User: The target is 5-carboxymethyl-2-hydroxymuconate Delta-isomerase.

Target sequence: MPHIVIEHSEDLPILPQVLVEKVHQAVFDSGLFELSTIKTRAIAYQHYELGEGKDGFIHIGASIMAGRTIEQKQMLSEQLLSCLRTYCRRSYSLSVNIYDMDADIYRKC

Starting minibinder sequence: GSASFSPEELRRRLAEYAKSLYYRHEQYYLSGELTLEQLARRVERLVRIFSEGEGNAFLRERHAELVRAAQ

Modelled complex:
């Protein structure tokens, strides 16, 4: 049940929908999830400040069901970061974080 | 979806996207959210972001016009 949220500065060097599709595929390529269960979306930020004079940012928050090992989470975060590097110049601030979801709290229909 | 576009179609769409970003920042200026100098700096950033192709050419032309207008 991974929820993948891409937060980004409104000016991207790639069509946002293409970025969503590439990140979605990268999550599937990790081998941790069935393709049909992955939910990927993006939101653009008009207002932001970056401390190093970067041209923009992309940050992925991936919420996944708890129980994966730290190594599996590291592999996922590294794979997603590699995906972002393929499409952005070095002037972008790129980051990924992984969040565990609690099966006893999470609900969907 | 976008994954089915040819490389030529993706380049065309990227160029149109770059132009749409210019017009978005222009609207910020026209609405009073940006000064003319701030718009010029925003467009300069877009030139760096879109470093080649038709989108880059369009943006560089707009940037030159803004720099002249801001003098």
């Amino acid at each position: 049940m991974p929820h993948i949220v891409i937060e980004h500065s409104e000016d991207l060097p790639i069509l946002p929908q293409v970025l969503v599709e590439k990140v979605h595929q990268a999550v599937f390529d990790s081998g941790l999830f069935e393709l049909s269960t992955i939910k990927t979306r993006a939101i653009a930020y008009q207002h932001y400040e970056l401390g190093e004079g970067k041209d923009g940012f992309i940050h992925i928050g991936a919420s996944i069901m708890a129980g994966r090992t730290i190594e599996q989470k590291q592999m996922l975060s590294e794979q997603l970061l590699s995906c972002l590097r393929t499409y952005c110049r070095r002037s972008y601030s790129l980051s990924v974080n992984i969040y565990d979801m609690d099966a006893d709290i999470y609900r969907k229909c | 979806g976008s994954a089915s576009f040819s490389p030529e179609e993706l380049r065309r769409r990227l160029a149109e996207y770059a132009k749409s970003l210019y017009y978005r920042h222009e609207q910020y200026y026209l609405s009073g959210e940006l000064t003319l100098e701030q718009l010029a700096r925003r467009v300069e950033r877009l030139v760096r972001i879109f470093s080649e192709g038709e989108g880059n050419a369009f943006l560089r032309e707009r940037h030159a016009e803004l720099v002249r207008a801001a003098q």

Model: All structures and binding outcomes here are computed predictions, not measurements.

User: Does Tyr17→Leu give this binder better affinity for the target than the starting design has?

Model: No, far poorer predicted affinity. Tyr17, on the binder's first helix, rests against target Leu15 and Pro16. With leucine there, no reliable bound arrangement emerges. Leucine is hydrophobic but shorter and not flat, so this patch may need an aromatic ring. The starting design remains the current lead.

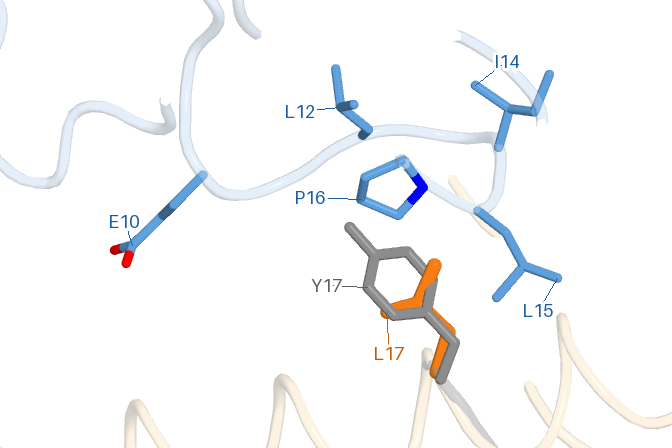
Tyr17→Leu overlaid on the earlier pose near target Leu15 and Pro16, with the old side chain gray, the new one orange and target residues blue. Dashes in these pictures mark polar contacts in a single prediction; the text goes by what most predictions agree on, which may be fewer bonds.

User: Real talk, is Arg13→Tyr + Glu33→Asp + Ile49→Thr bad news for binding?

Model: Yes, predicted binding suffers badly. In the current lead, Arg13 grazes target Leu15, the loop residue Glu33 hydrogen-bonds to target Gln46, and Ile49 on the second helix sits against target Pro13 and Tyr92. The variant cannot be placed with confidence. Aspartate shortens the reach and threonine offers less nonpolar surface, but no single mutation can be blamed.

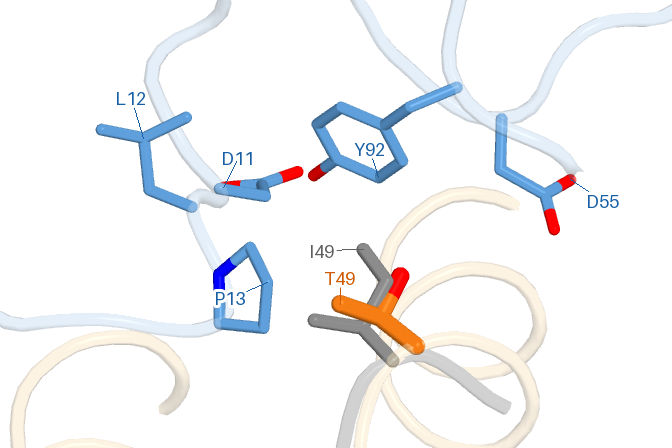
Ile49→Thr beside target Pro13 and Tyr92.

User: Tell me whether the Tyr17→Leu + Tyr28→Gln variant gains or loses affinity.

Model: It loses a great deal of predicted affinity. Besides removing the ring at 17, it replaces binder Tyr28, which hydrogen-bonds to target Glu10 and lies against target Gln46. Again the pose is uncertain. Leu17 alone already does that, so this says little about glutamine at 28.

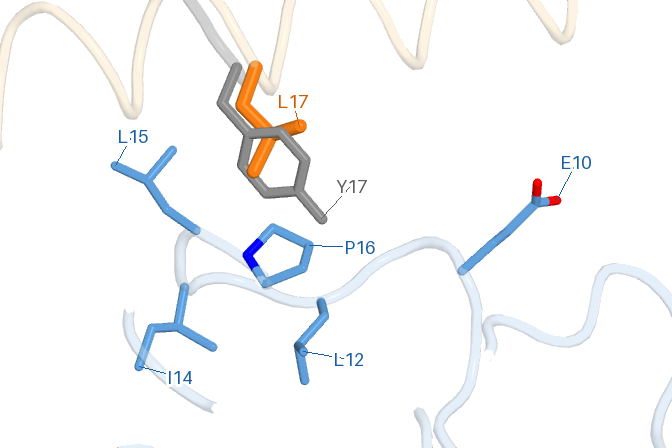
Tyr17→Leu near target Leu12, Leu15 and Pro16.

User: Does Ser2→Ile improve on the current lead's affinity?

Model: Yes, predicted affinity is better. Ser2, in the binder's opening loop, hydrogen-bonds to target Glu21 through both backbone and side chain. Isoleucine keeps the backbone bond and settles against Gln17 and Val18 on the same target helix, while binder Arg13 closes in on target Leu15. Covering that surface seems worth more than an exposed hydroxyl bond. This variant becomes the current lead.

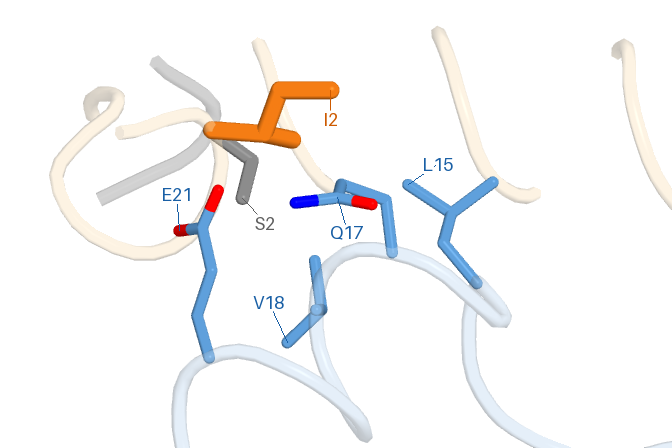
Ser2→Ile with target Gln17, Val18 and Glu21.

User: Is Arg42→Asn + Leu46→Lys + Arg48→Asn bad news for binding?

Model: Yes, modelled binding drops sharply. All three sit on the binder's second helix: Arg42 brushes target Glu10, Leu46 leans on target Asp11, and Arg48 forms a salt bridge with target Asp55. The variant has no dependable pose. Losing arginines near these acids could hurt, as could putting a charge in place of leucine, but the effects are not separated.

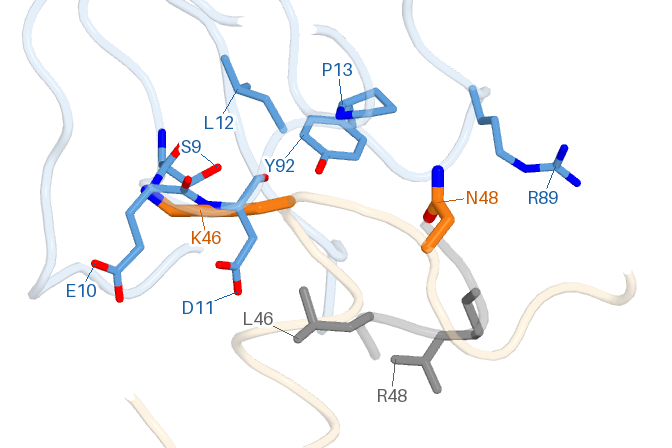
Leu46→Lys and Arg48→Asn overlaid on the earlier pose near target Glu10, Asp11 and Pro13.

User: Does the Arg45→Lys + Leu46→Phe variant gain or lose affinity?

Model: It loses heavily in the prediction. Binder Lys45 keeps arginine's salt bridge to target Asp11 and adds hydrogen bonds to target Tyr48 and the Asp55 backbone. Phe46 touches Asp11 as leucine does. However, binder His25 leaves Asp11 for target Glu10, and binder Tyr28 lies less closely against Glu10. That rearrangement may outweigh the new bonds, though either mutation could cause it.

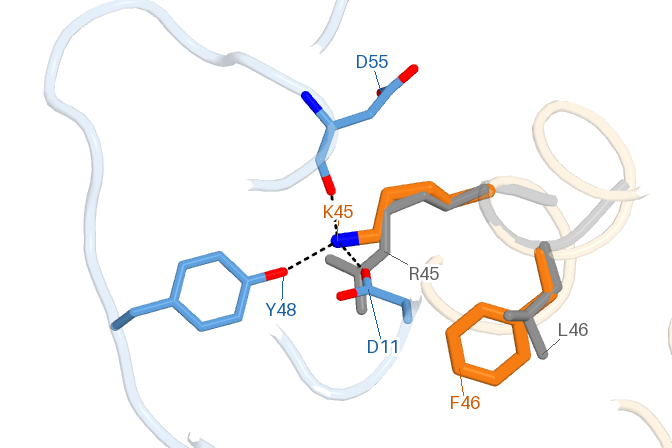
Arg45→Lys and Leu46→Phe with target Asp11, Tyr48 and Asp55.

User: Does Arg24→Lys give better affinity than the current lead has?

Model: No, predicted affinity is about equal. Arg24, on the binder's first helix, pairs with target Glu10. Lysine keeps that salt bridge and also reaches target Asp11, while binder Tyr17 gains a hydrogen bond to the target Leu12 backbone. Either positive side chain seems to suit this acidic spot. The current lead stays.

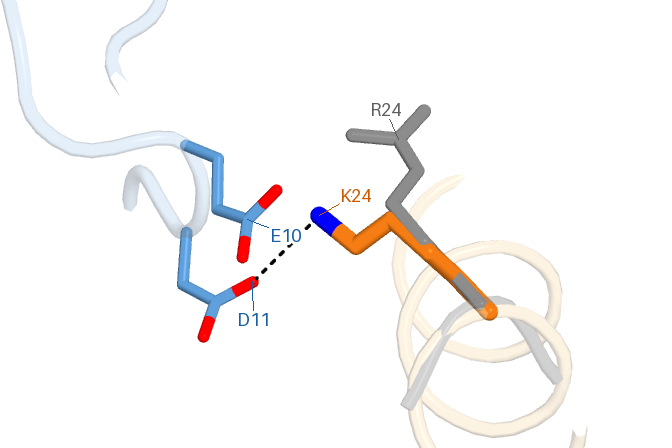
Arg24→Lys facing target Glu10 and Asp11.

User: Real talk, does Tyr17→Phe + Arg24→Lys + Tyr28→Arg hurt binding?

Model: No, good news: predicted binding rises. Binder Phe17 gives up a hydrogen bond that tyrosine makes to the target Glu10 backbone in the current lead, but its ring now meets target Leu12 as well as Leu15 and Pro16. Lys24 hardly reaches Glu10. Arg28 takes over that salt bridge and still lies against target Gln46, and binder Leu21 shifts from target Asp11 to Glu10.

Lys24 is neutral alone, which points toward the ring or the relocated charge without proving either. All three mutations carry forward in the current lead.

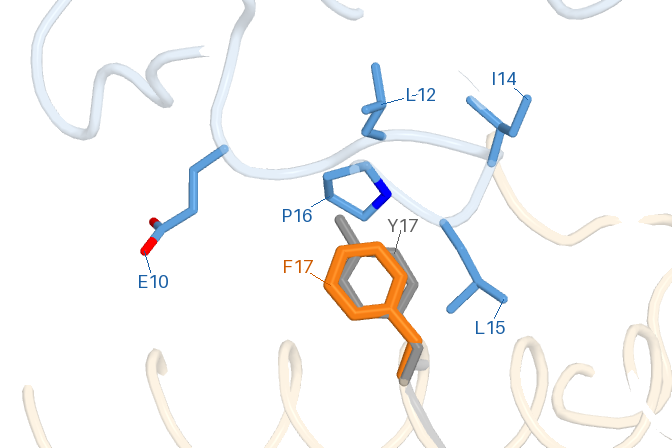
Tyr17→Phe among target Glu10, Leu12, Leu15 and Pro16.

User: Tell me whether Leu10→Ile + Phe17→Gly gains or loses affinity.

Model: It loses much of its predicted affinity. Binder position 10, on the first helix, only skims the target with either residue. Glycine at 17 gives up the ring's hold on target Leu12, Leu15 and Pro16, and can also destabilize a helix. Binder Leu21 and His25 loosen from target Glu10 and Asp11, although binder Ile2 picks up Leu15. The missing ring is the likelier cause, but it is not isolated here.

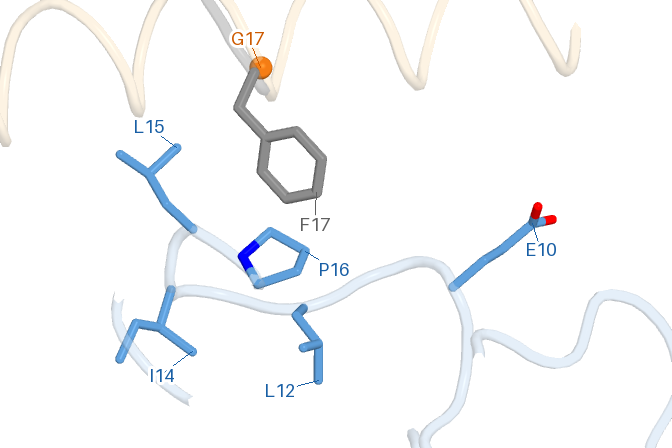
Phe17→Gly near target Leu12, Leu15 and Pro16.

User: Does Phe17→Ala give better affinity than the current lead has?

Model: No, far poorer computed affinity. Alanine's methyl group scarcely reaches target Leu15 and misses Leu12 and Pro16, and binder His25 again eases away from target Asp11. Since alanine favors helices, the loss probably comes from the uncovered hydrophobic patch. Together with the leucine and glycine variants, this argues for an aromatic side chain at 17.

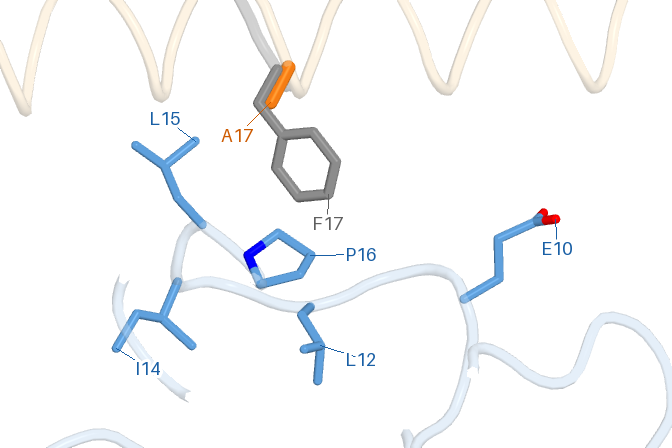
Phe17→Ala beside target Leu12, Leu15 and Pro16.

User: Is Leu39→Phe + Ser51→Glu bad news for binding?

Model: No, predicted binding improves. Binder position 39, on the second helix, makes no lasting target contact with either residue. In the loop after that helix, Ser51 hydrogen-bonds to target Arg89, whereas Glu51 only grazes it. Binder Ile49 gains contact with target Leu12. A loose attraction between glutamate and arginine might help, but the contacts do not really explain the gain. Both mutations join the current lead.

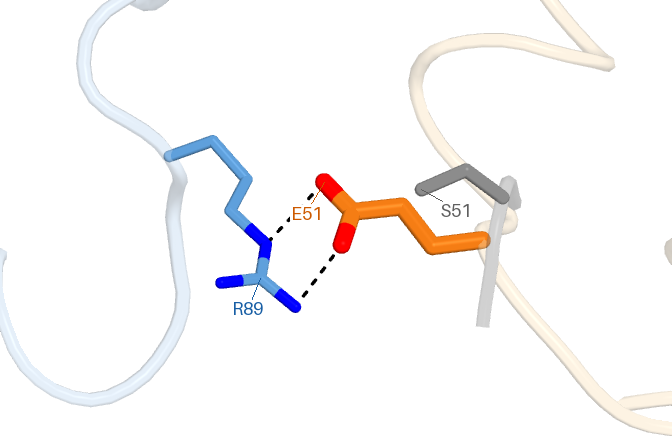
Ser51→Glu near target Arg89.

User: Does the Leu21→Lys variant gain or lose affinity?

Model: It loses predicted affinity. Leu21, on the binder's first helix, rests against target Glu10. Lysine hydrogen-bonds to that residue's backbone and touches target Asp11, but forms no salt bridge with either. Target Leu12 also trades contact with binder Phe17 for binder Phe50. Despite the nearby acids, this position seems better served by a nonpolar side chain.

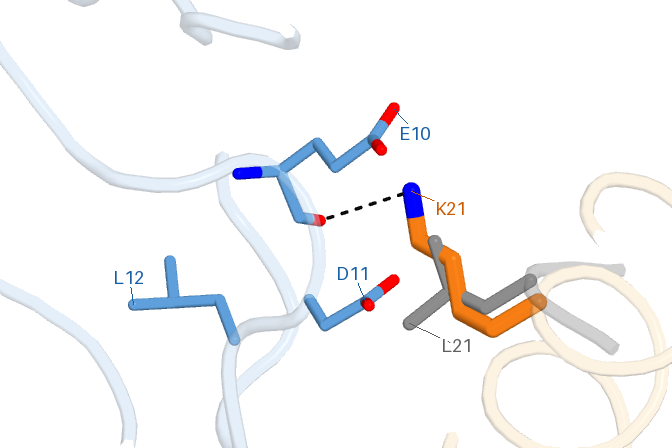
Leu21→Lys with target Glu10, Asp11 and Leu12.

User: Does Phe17→Tyr + Leu46→Glu + Ile49→Val beat the current lead on affinity?

Model: No, predicted affinity is far poorer, and the pose becomes unreliable. Tyrosine at 17 is tolerated in earlier leads, so suspicion falls on the other mutations. Glu46 puts a negative charge where binder Leu46 touches target Asp11. Valine shortens binder Ile49, which nestles among target Asp11, Leu12, Pro13, Asp55 and Tyr92. Repulsion and a looser fit are both plausible.

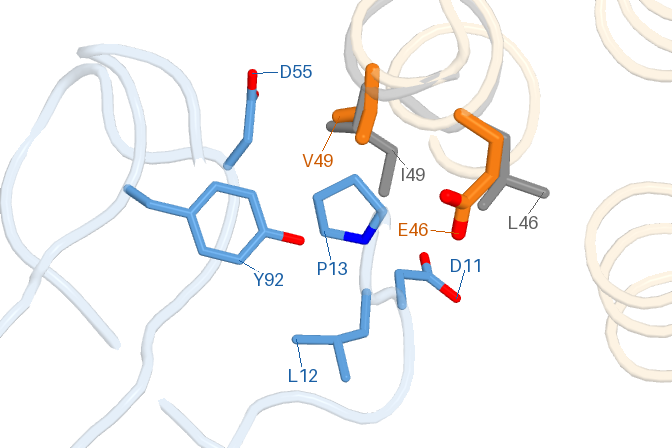
Ile49→Val and Leu46→Glu overlaid on the earlier pose near target Asp11, Pro13 and Tyr92.

User: Real talk, is Leu21→Lys + Arg48→Ser bad news?

Model: Yes, predicted binding suffers greatly. Serine cannot keep binder Arg48's salt bridge to target Asp55, and the binder shifts position, with Lys21 now pairing with target Glu78. Binder Arg45 loses its bridge to target Asp11, while binder Arg13 and Phe17 lose target Leu15 and Leu12, respectively. Lys21 alone costs less, suggesting that Arg48 helps hold the binder in place.

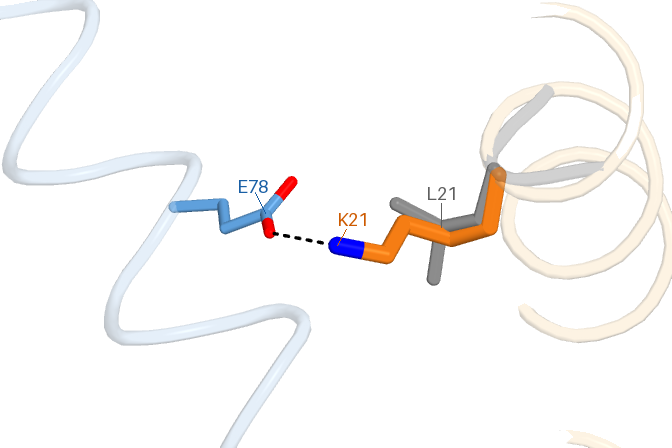
Leu21→Lys near target Glu78, with the old binder overlaid on the new pose.

User: Tell me whether Ile2→Ser gains or loses affinity.

Model: It loses predicted affinity. Restoring the binder's original serine recovers the side-chain hydrogen bond to target Glu21 but gives up the contact with target Gln17. The backbone bond to Glu21 is present either way. The swap favors isoleucine in both directions, so Ile2 stays.

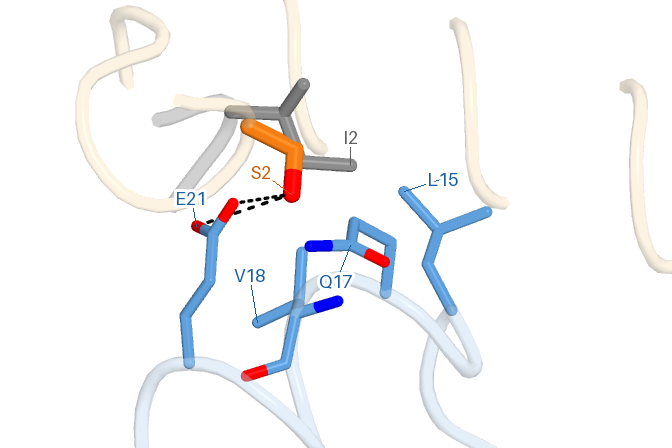
Ile2→Ser with target Gln17, Val18 and Glu21.

User: Does Leu14→Phe give better affinity than the current lead has?

Model: No, much poorer predicted affinity. Leu14, on the binder's first helix, meets target Ile14. Phenylalanine keeps that contact and adds target Pro13, but binder Ile49 loses target Leu12. The bulkier ring may disturb how the two helices sit, though these small contact changes do not fully account for so large a loss.

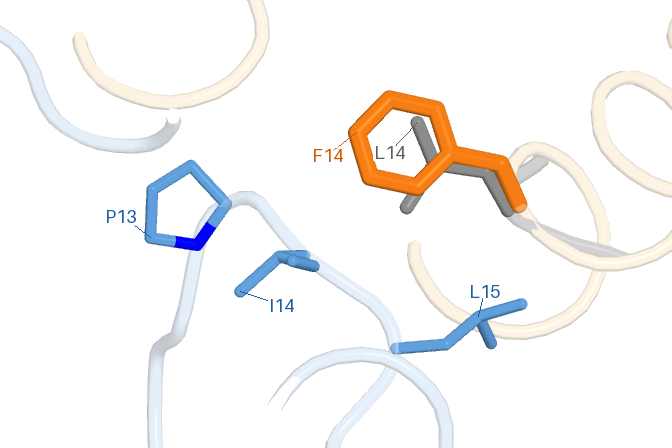
Leu14→Phe beside target Pro13, Ile14 and Leu15.

User: Which design is best overall?

Model: The current lead, carrying Ser2→Ile + Tyr17→Phe + Arg24→Lys + Tyr28→Arg + Leu39→Phe + Ser51→Glu. Its modelled interface is confident, and it is predicted to bind far better than the starting design.

Final sequence: GIASFSPEELRRRLAEFAKSLYYKHEQRYLSGELTLEQFARRVERLVRIFEEGEGNAFLRERHAELVRAAQ

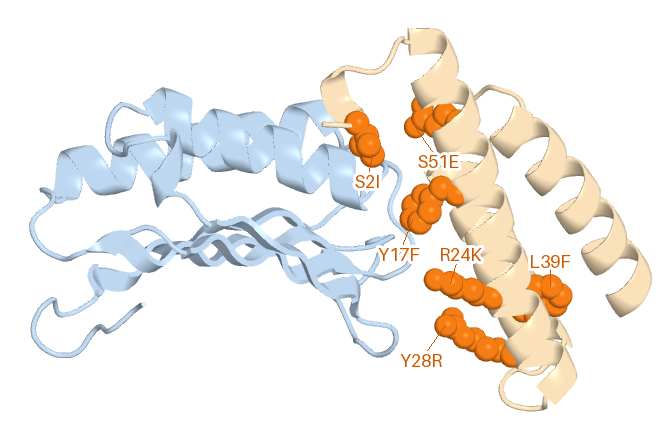
The whole final complex, with the target pale blue, the binder pale orange and side chains that differ from the start as orange spheres.

User: What does this target want from a binder?

Model: The predictions favor nonpolar cover for the target loop from Leu12 to Leu15 and the adjoining Pro16. The clearest need is an aromatic ring at binder position 17, with leucine at 14 and 21. Isoleucine at 2 adds contact with the target helix while the binder backbone holds target Glu21. Binder Ile49 and Phe50 cover target Pro13, though neither is changed alone.

Around that patch, the predictions favor positive partners for the target's acids: binder Arg28 for Glu10, Arg45 for Asp11 and Arg48 for Asp55. Binder His25 and Leu46 also meet Asp11, and binder Glu33 bonds to target Gln46. Support for these comes from contacts and combined mutations, so it is less certain. Position 24 accepts arginine or lysine.

The predictions disfavor small or aliphatic residues at binder position 17, phenylalanine at 14, lysine at 21 and serine at 2. Every variant that replaces Leu46, Arg48 or Ile49 also fares badly, always alongside other mutations. An added hydrogen bond or contact is no guarantee of better predicted binding, especially when existing contacts are disturbed.